Scientist: The target is a cysteine peptidase family C39 domain-containing protein from Clostridium oceanicum, possibly just one domain of it.

Its sequence is: MEKNIRESLTNFIFIARINHVPLTEDQLDHDFALEGKDVGEKDILLISKKVGLKAKAVEFQYDELKDISSACLIETKDKKYTIVTAVNEEKVLYFDLEHQKISEISKENFLSMWSGKIILIKN

The starting 90-residue minibinder is: MSSLSSFSDKIEELAEKLQDILSELVDKVDEIKKNKKPKDVIEELKYKLKRIAINAEEKSGEEDRKVIKRIVRFADVNFDIIVDIAQENN

Predicted complex (target, then binder):
Amino acid sequence: MEKNIRESLTNFIFIARINHVPLTEDQLDHDFALEGKDVGEKDILLISKKVGLKAKAVEFQYDELKDISSACLIETKDKKYTIVTAVNEEKVLYFDLEHQKISEISKENFLSMWSGKIILIKN
Amino acid sequence: MSSLSSFSDKIEELAEKLQDILSELVDKVDEIKKNKKPKDVIEELKYKLKRIAINAEEKSGEEDRKVIKRIVRFADVNFDIIVDIAQENN
């Protein structure tokens, strides 16, 4: 894990880009006074509203993740935000943007780290 | 035994091919920063990514197709972000 990487902010910028809103860390640091800190739920919701994205924090069941669009952030129990690529009845597939690596984890291990909440983000 | 519970072999193969493209792009970041024919390098790698995506979608079954499209879209967006970061430091 590299120093100075704001994992949740990086994942949020990725989702914003998928929704055709190109953001940069420098712009967000300036406009929202992040001061090098990572983002939480409130930051993500506030930034989304300001840049023209529609964001909503909701509780989900695991089975509902199969049908969700690619434009969502999954909340971990330690209040970090990450992106899931796909789920099935046994495994979760995710894309590690920092290392350009596609990885699998079991449904059981995913459920142990997932808070049950997501942030839905759309244009 | 546990390998039978993973995503299909075609999804794993796609993931590896796309990771190879992204890794090659990262390795060429210095050339992109130095402006040494950066458009040719970027266009070549993006073309390879698109060919990999088309081939994977043509060979997939209906259920795998949604996952394949999602993987391709994530790789495509990640590609663009890497390019943008490399060019911002010029």

What is the site like?

Colleague: It is a hydrophobic patch spanning the target's helical Phe14 and Ile18 and its strand residues Leu93, Phe95 and Ile102, with polar edges. The binder covers it with helices 1 and 3 and its N-terminal loop. All structures and binding changes here are computed, with none measured.

Scientist: Call the best binder so far the reference. Is binding enhanced in the first trial, Ile11 to Leu with Arg73 to Ile?

Colleague: No, predicted binding is greatly diminished, and no reliable pose emerges. Ile11 only grazes target Leu93, while Arg73 hydrogen-bonds to the backbone of target Ile18. An isoleucine side chain cannot make that bond, though either edit could be responsible.

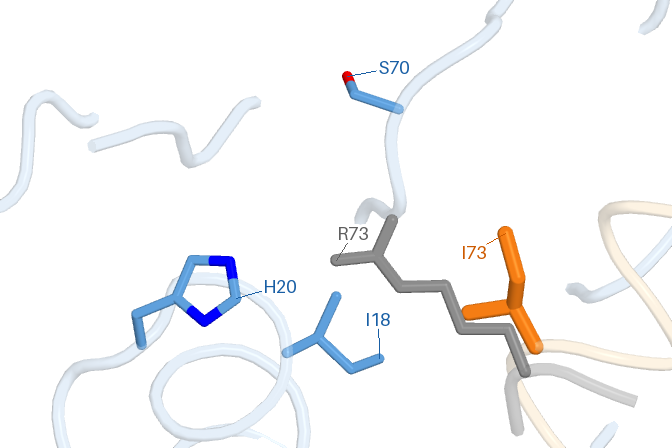
Arg73 to Ile near target Ile18, His20 and Ser70, with the old side chain gray, the new one orange and target residues blue. Only one of the repeated predictions is pictured each time, with dashes for its possible hydrogen bonds; the text counts only contacts that most of the models share.

Scientist: What verdict would you give Gln19 to Asn, Pro38 to Val and Asn78 to Tyr?

Colleague: Favourable; predicted binding goes up, and this becomes the reference. On helix 3, Asn78 contacts target Phe95, whereas the larger tyrosine also reaches target Leu97 and Gln100. On helix 1, Asn19 keeps the contact with target Lys101 and adds packing and a hydrogen bond to target Ile102's backbone. Position 38 makes no lasting contact, so the other two edits are likelier contributors.

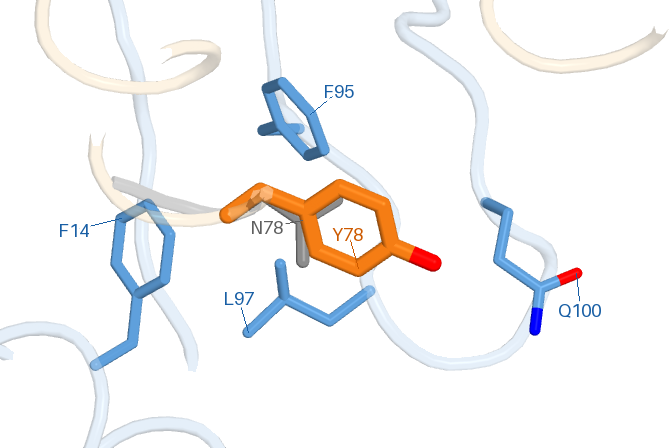
Asn78 to Tyr with target Phe14, Phe95, Leu97 and Gln100.

Scientist: Judge Ala15 to Pro: does binding drop?

Colleague: No, it holds steady in the prediction, and the reference stays. Proline rests against target Ile102, which alanine only brushes, but binder Ile71 loses target Leu93. Gains and losses may cancel.

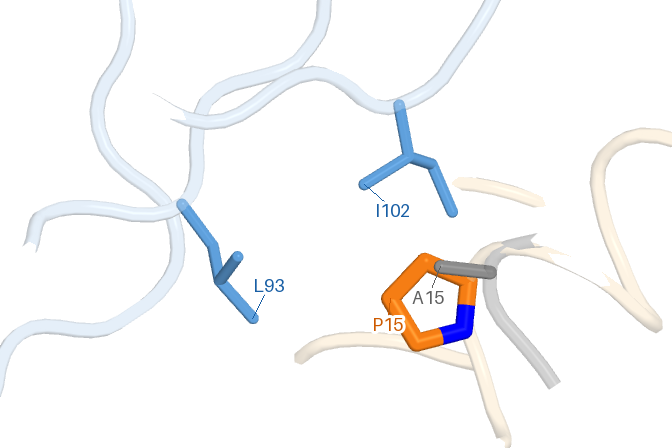
Ala15 to Pro with target Leu93 and Ile102.

Scientist: Does combining Leu4 to Ser, Arg70 to Phe and Val77 to Gln enhance binding?

Colleague: No, it sharply reduces predicted binding, leaving the pose uncertain. Leu4 has no regular contact, but Arg70 hydrogen-bonds to target Thr85's backbone, and Val77 nestles among target Phe14, Arg17 and Ile18. Removing a donor and putting an amide into that patch could both hurt.

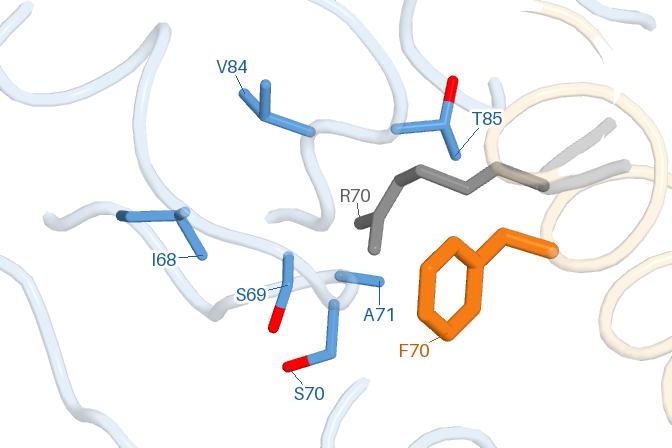
Arg70 to Phe with target Ile68, Ser70 and Thr85.

Scientist: Does Leu22 to Asn favour or disfavour binding?

Colleague: It strongly disfavours modelled binding, with no dependable pose. Leu22, on helix 1, lies against target Phe95, Gln100 and Lys101. Polar asparagine probably cannot replace that packing, and may also weaken the helix.

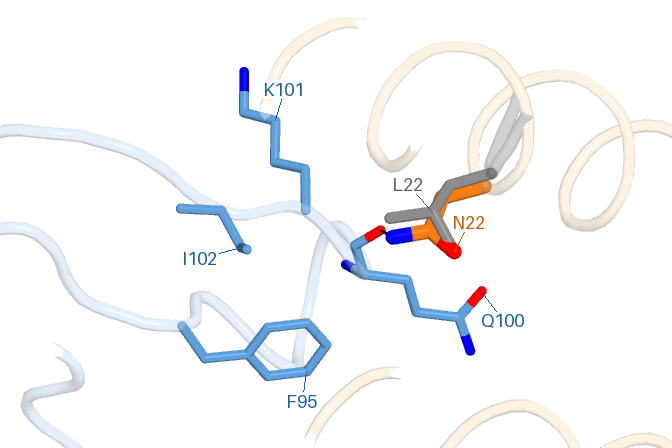
Leu22 to Asn with target Phe95, Gln100 and Lys101.

Scientist: Is binding enhanced by Phe7 to Met with Tyr78 to Val?

Colleague: No, it is predicted to diminish. The loop's Phe7 spreads across target Ala86, Val87, Asn88, Lys91 and Leu93, while methionine just skims that Asn88. Val78 contacts target Phe14 and Phe95 but misses Leu97 and Gln100, and the binder shifts. Losing either ring may leave too little surface covered.

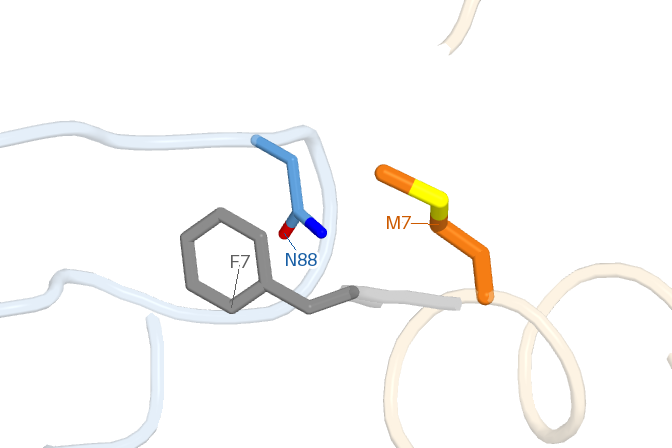
Phe7 to Met near target Asn88, with the old binder laid onto the new pose.

Scientist: What is your verdict on Phe7 to His, Ile11 to Leu and Leu18 to Glu?

Colleague: Unfavourable; computed binding goes far down, and the binder cannot be placed reliably. Histidine makes the Phe7 contact more polar, and glutamate puts a charge where Leu18 lightly meets target Phe95 and Ile102. Both plausibly suit this surface poorly, though Leu11 may contribute too.

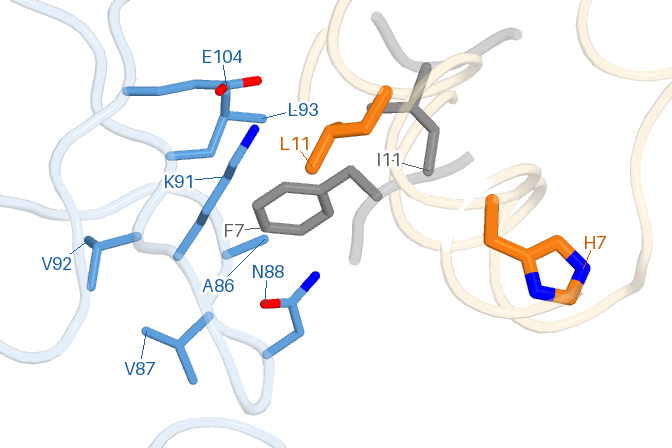
Phe7 to His and Ile11 to Leu, laid onto the earlier pose, with target Ala86, Asn88 and Leu93.

Scientist: Judge Leu4 to Lys, Ser6 to Leu and Ile71 to Tyr: does binding drop?

Colleague: Yes, predicted binding drops steeply, without a settled pose. The two loop residues make little contact in this reference, whereas Ile71 fits against target Leu93 and Ile102. Tyrosine may be too bulky there, but its effect is not isolated.

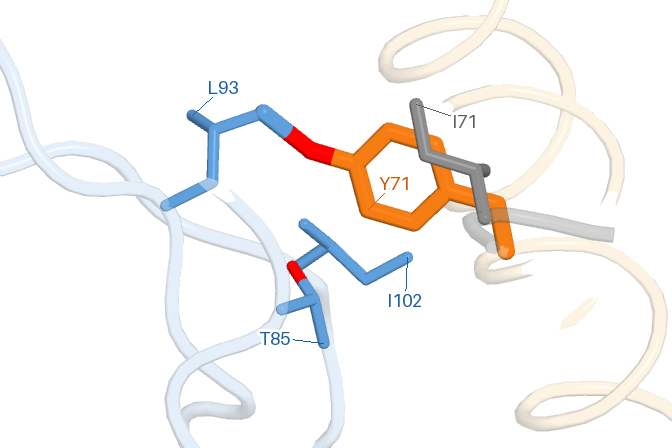
Ile71 to Tyr with target Thr85, Leu93 and Ile102.

Scientist: Does Val26 to Ile with Asp84 to Glu enhance binding?

Colleague: Yes, it enhances predicted binding, and both edits enter the reference. Isoleucine packs against target Gln100, which valine scarcely reaches, and Glu84 preserves the salt bridge to target Arg17. Binder Leu18 and Ala75 also settle onto target Phe95, although Arg73 loses its hydrogen bond. The longer side chains may let the helices seat better.

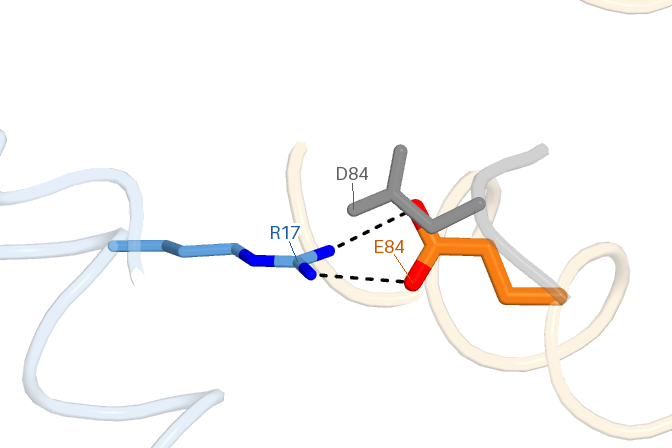
Asp84 to Glu near target Arg17, with the old binder laid onto the new pose.

Scientist: Comment on whether Ser6 to Glu favours binding.

Colleague: It heavily disfavours binding in the prediction. Ser6 now makes a backbone hydrogen bond to target Asn88 and sits against target Glu90; glutamate retains only a faint touch on that Asn88. A larger, negative side chain beside an acidic residue may displace the loop.

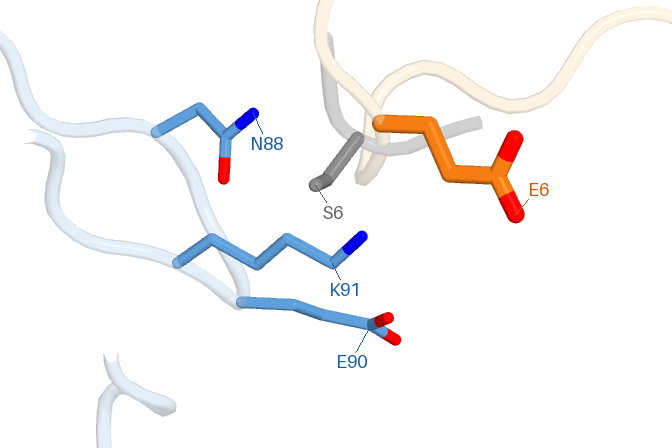
Ser6 to Glu with target Asn88, Glu90 and Lys91.

Scientist: Is binding enhanced when Ser6 to Glu comes with Arg70 to Asn?

Colleague: No, computed binding is greatly diminished. Asn70 still bonds to target Thr85's backbone, and this time Glu6 keeps the bond to target Asn88, so losing those bonds is not the explanation. The packing against target Glu90 is again missing.

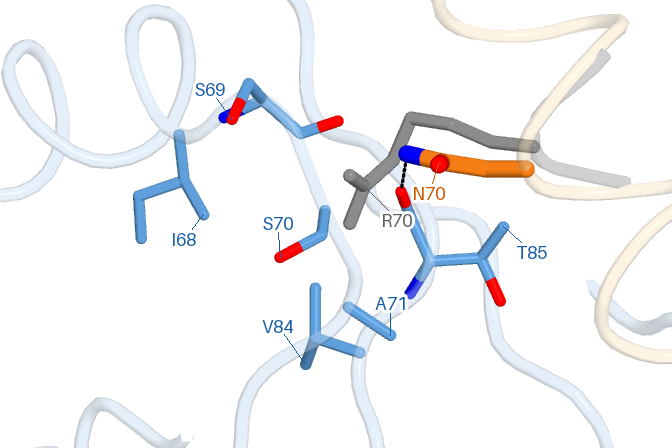
Arg70 to Asn with target Ser70 and Thr85.

Scientist: What verdict would you give Glu12 to His, Asn19 to Phe and Ile26 to Tyr?

Colleague: Unfavourable; expected binding falls a long way, with no trustworthy pose. Removing Glu12's charge near target Glu104 might relieve repulsion. However, large rings replace Asn19, bonded to target Ile102's backbone, and Ile26, beside target Gln100, and they may crowd that strand.

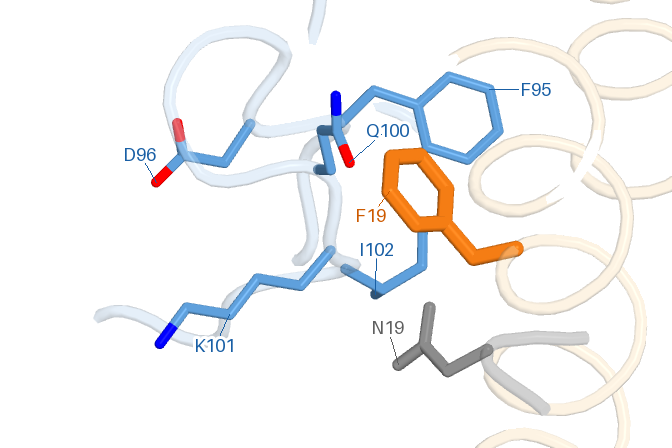
Asn19 to Phe with target Gln100, Lys101 and Ile102.

Scientist: Judge Ser6 to Tyr, Phe74 to Ser and Ile85 to Ala: does binding drop?

Colleague: Yes, modelled binding drops severely. Phe74 spans target Phe14, Ile18, Ile83, Thr85 and Phe95, of which serine keeps only Phe95. Ala85 loses target Ile5, Tyr6 loses the bond to target Asn88, and the binder moves. Hollowing out the hydrophobic centre is a likely contributor.

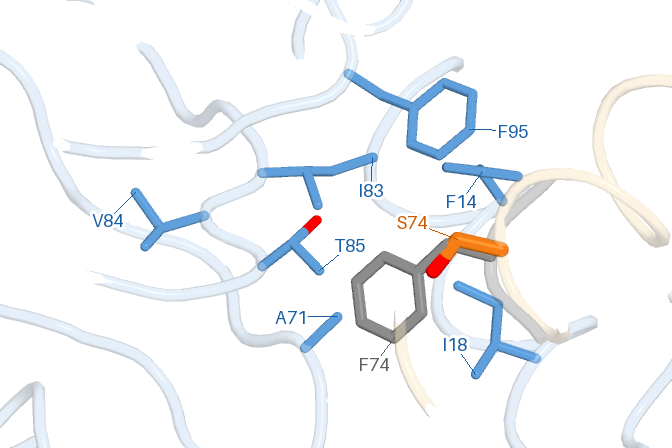
Phe74 to Ser with target Phe14, Ile18, Ile83 and Phe95.

Scientist: Do Tyr78 to Phe, Ile81 to Leu and Glu84 to Thr enhance binding?

Colleague: No, they greatly reduce predicted binding. Tyr78 by now hydrogen-bonds to the backbones of target Asp96 and Lys101, which phenylalanine, lacking the hydroxyl, cannot do. Thr84 gives up the salt bridge to target Arg17, and Leu81 trades target Phe14 for Arg17. The lost polar links may matter most.

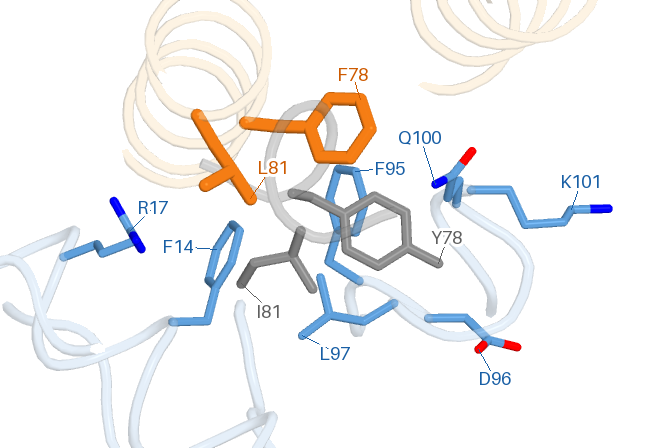
Tyr78 to Phe and Ile81 to Leu with target Phe14, Arg17, Asp96 and Lys101.

Scientist: Do Arg70 to Tyr, Arg73 to Asn and Phe74 to Ile favour or disfavour binding?

Colleague: They strongly disfavour computed binding. Tyr70 gains packing but loses the bond to target Thr85, while Asn73 still meets target Ile18. Ile74 falls short of target Ile18 and Ile83, suggesting that size and shape matter there as well as hydrophobicity.

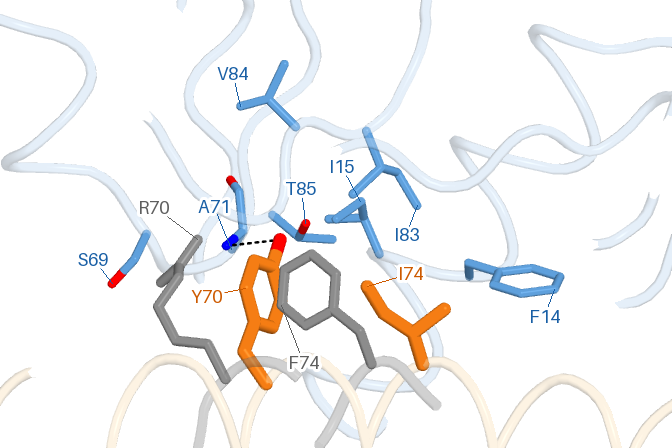
Phe74 to Ile and Arg70 to Tyr with target Phe14, Ile83 and Thr85.

Scientist: Is binding enhanced by Ser6 to Glu, Arg70 to Asn and Asn89 to Ala?

Colleague: No, predicted binding is much diminished. Glu6 leaves target Asn88 and Glu90 for a salt bridge with target Lys91, but approaches the target's negative Glu104. Asn70 keeps its hydrogen bond, and Ala89 sheds only glancing contacts. The new bridge apparently cannot make up for replacing serine.

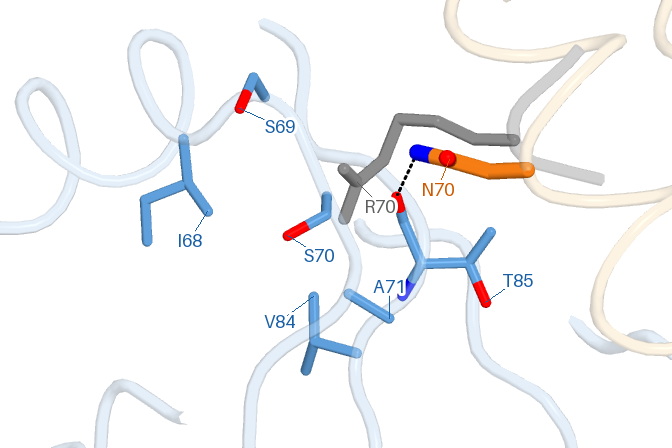
Arg70 to Asn with target Ile68, Ser70 and Thr85.

Scientist: What is your verdict on Ser5 to Gly, Ser23 to Ala and Glu88 to Lys?

Colleague: Favourable; modelled binding goes up, and all three join the reference. Lys88 turns repulsion from target Glu25 into a salt bridge, despite nearing target Arg6. Gly5 gains a backbone hydrogen bond to target Asn88, while position 23 stays off the interface. The charge reversal plausibly helps, but cannot take sole credit.

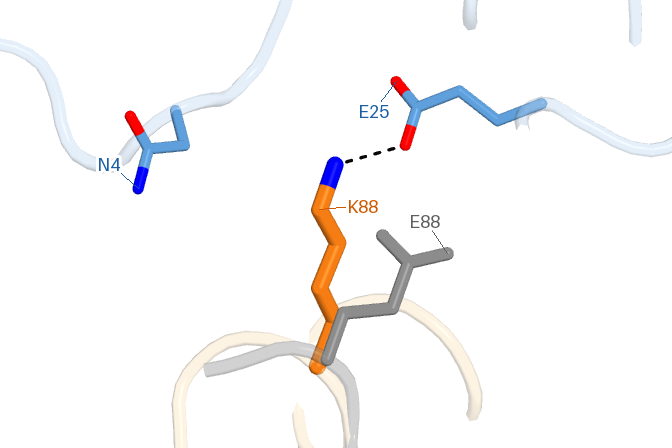
Glu88 to Lys with target Asn4 and Glu25.

Scientist: Judge Glu31 to Lys: does binding drop?

Colleague: No, predicted binding climbs, making this the reference. Neither residue at this helix 1 position makes steady contact with the target, so the contacts do not explain the gain.

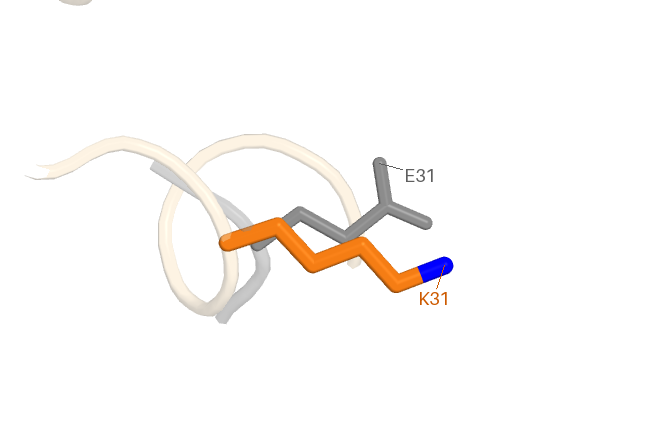
Glu31 to Lys, with no target residue close enough to draw.

Scientist: Does Leu22 to Phe with Arg70 to Asn enhance binding?

Colleague: No, it sharply reduces predicted binding. Phe22 moves from target Lys101 onto target Phe95 and Ile102, Asn70 lacks the bond to target Thr85, and binder Tyr78 loses its bond to target Lys101. The ring may disturb its neighbours' fit, though either edit could be at fault.

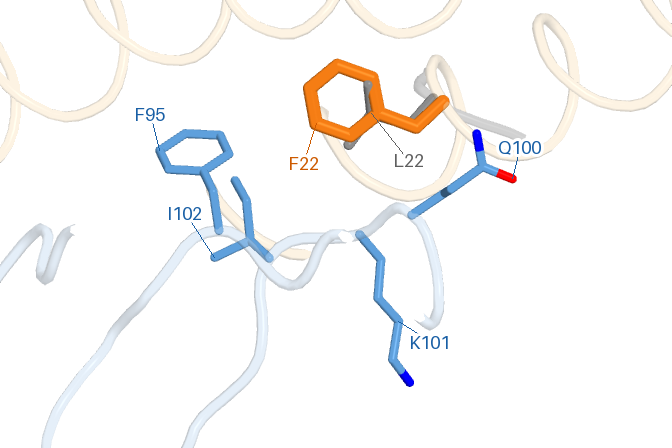
Leu22 to Phe with target Phe95, Lys101 and Ile102.

Scientist: Which design is best overall?

Colleague: The one carrying Ser5 to Gly, Gln19 to Asn, Ser23 to Ala, Val26 to Ile, Glu31 to Lys, Pro38 to Val, Asn78 to Tyr, Asp84 to Glu and Glu88 to Lys. Its predicted binding is far better than the starting design's, and its interface is confidently modelled.

Its sequence is: MSSLGSFSDKIEELAEKLNDILAELIDKVDKIKKNKKVKDVIEELKYKLKRIAINAEEKSGEEDRKVIKRIVRFADVYFDIIVEIAQKNN

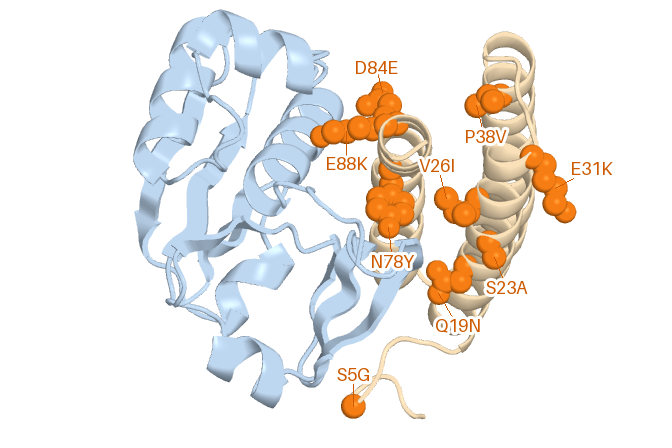
The final complex, with the target pale blue, the binder pale orange and side chains that differ from the start as orange spheres.

Scientist: So what does this target want from a binder?

Colleague: The predictions favour a closely fitted hydrophobic face on the binder: aromatic Phe7, Phe74 and Tyr78, supported by aliphatic Leu18, Leu22, Ile26, Ile71 and Val77. Around it, they favour hydrogen bonds to the target backbone from Asn19, Arg70 and Tyr78, and a small residue at loop position 6. Complementary charges complete the edge, with an acid at 84 facing target Arg17 and lysine at 88 facing target Glu25. Lysine at 31 is favoured without any direct contact.

The clearest things to avoid, from single edits, are asparagine at 22 and glutamate at 6. Less certainly, because those edits come in groups, the predictions argue against shrinking the aromatic anchors, making the hydrophobic face polar, or putting bulky rings at binder positions 19, 22, 26, 70 and 71.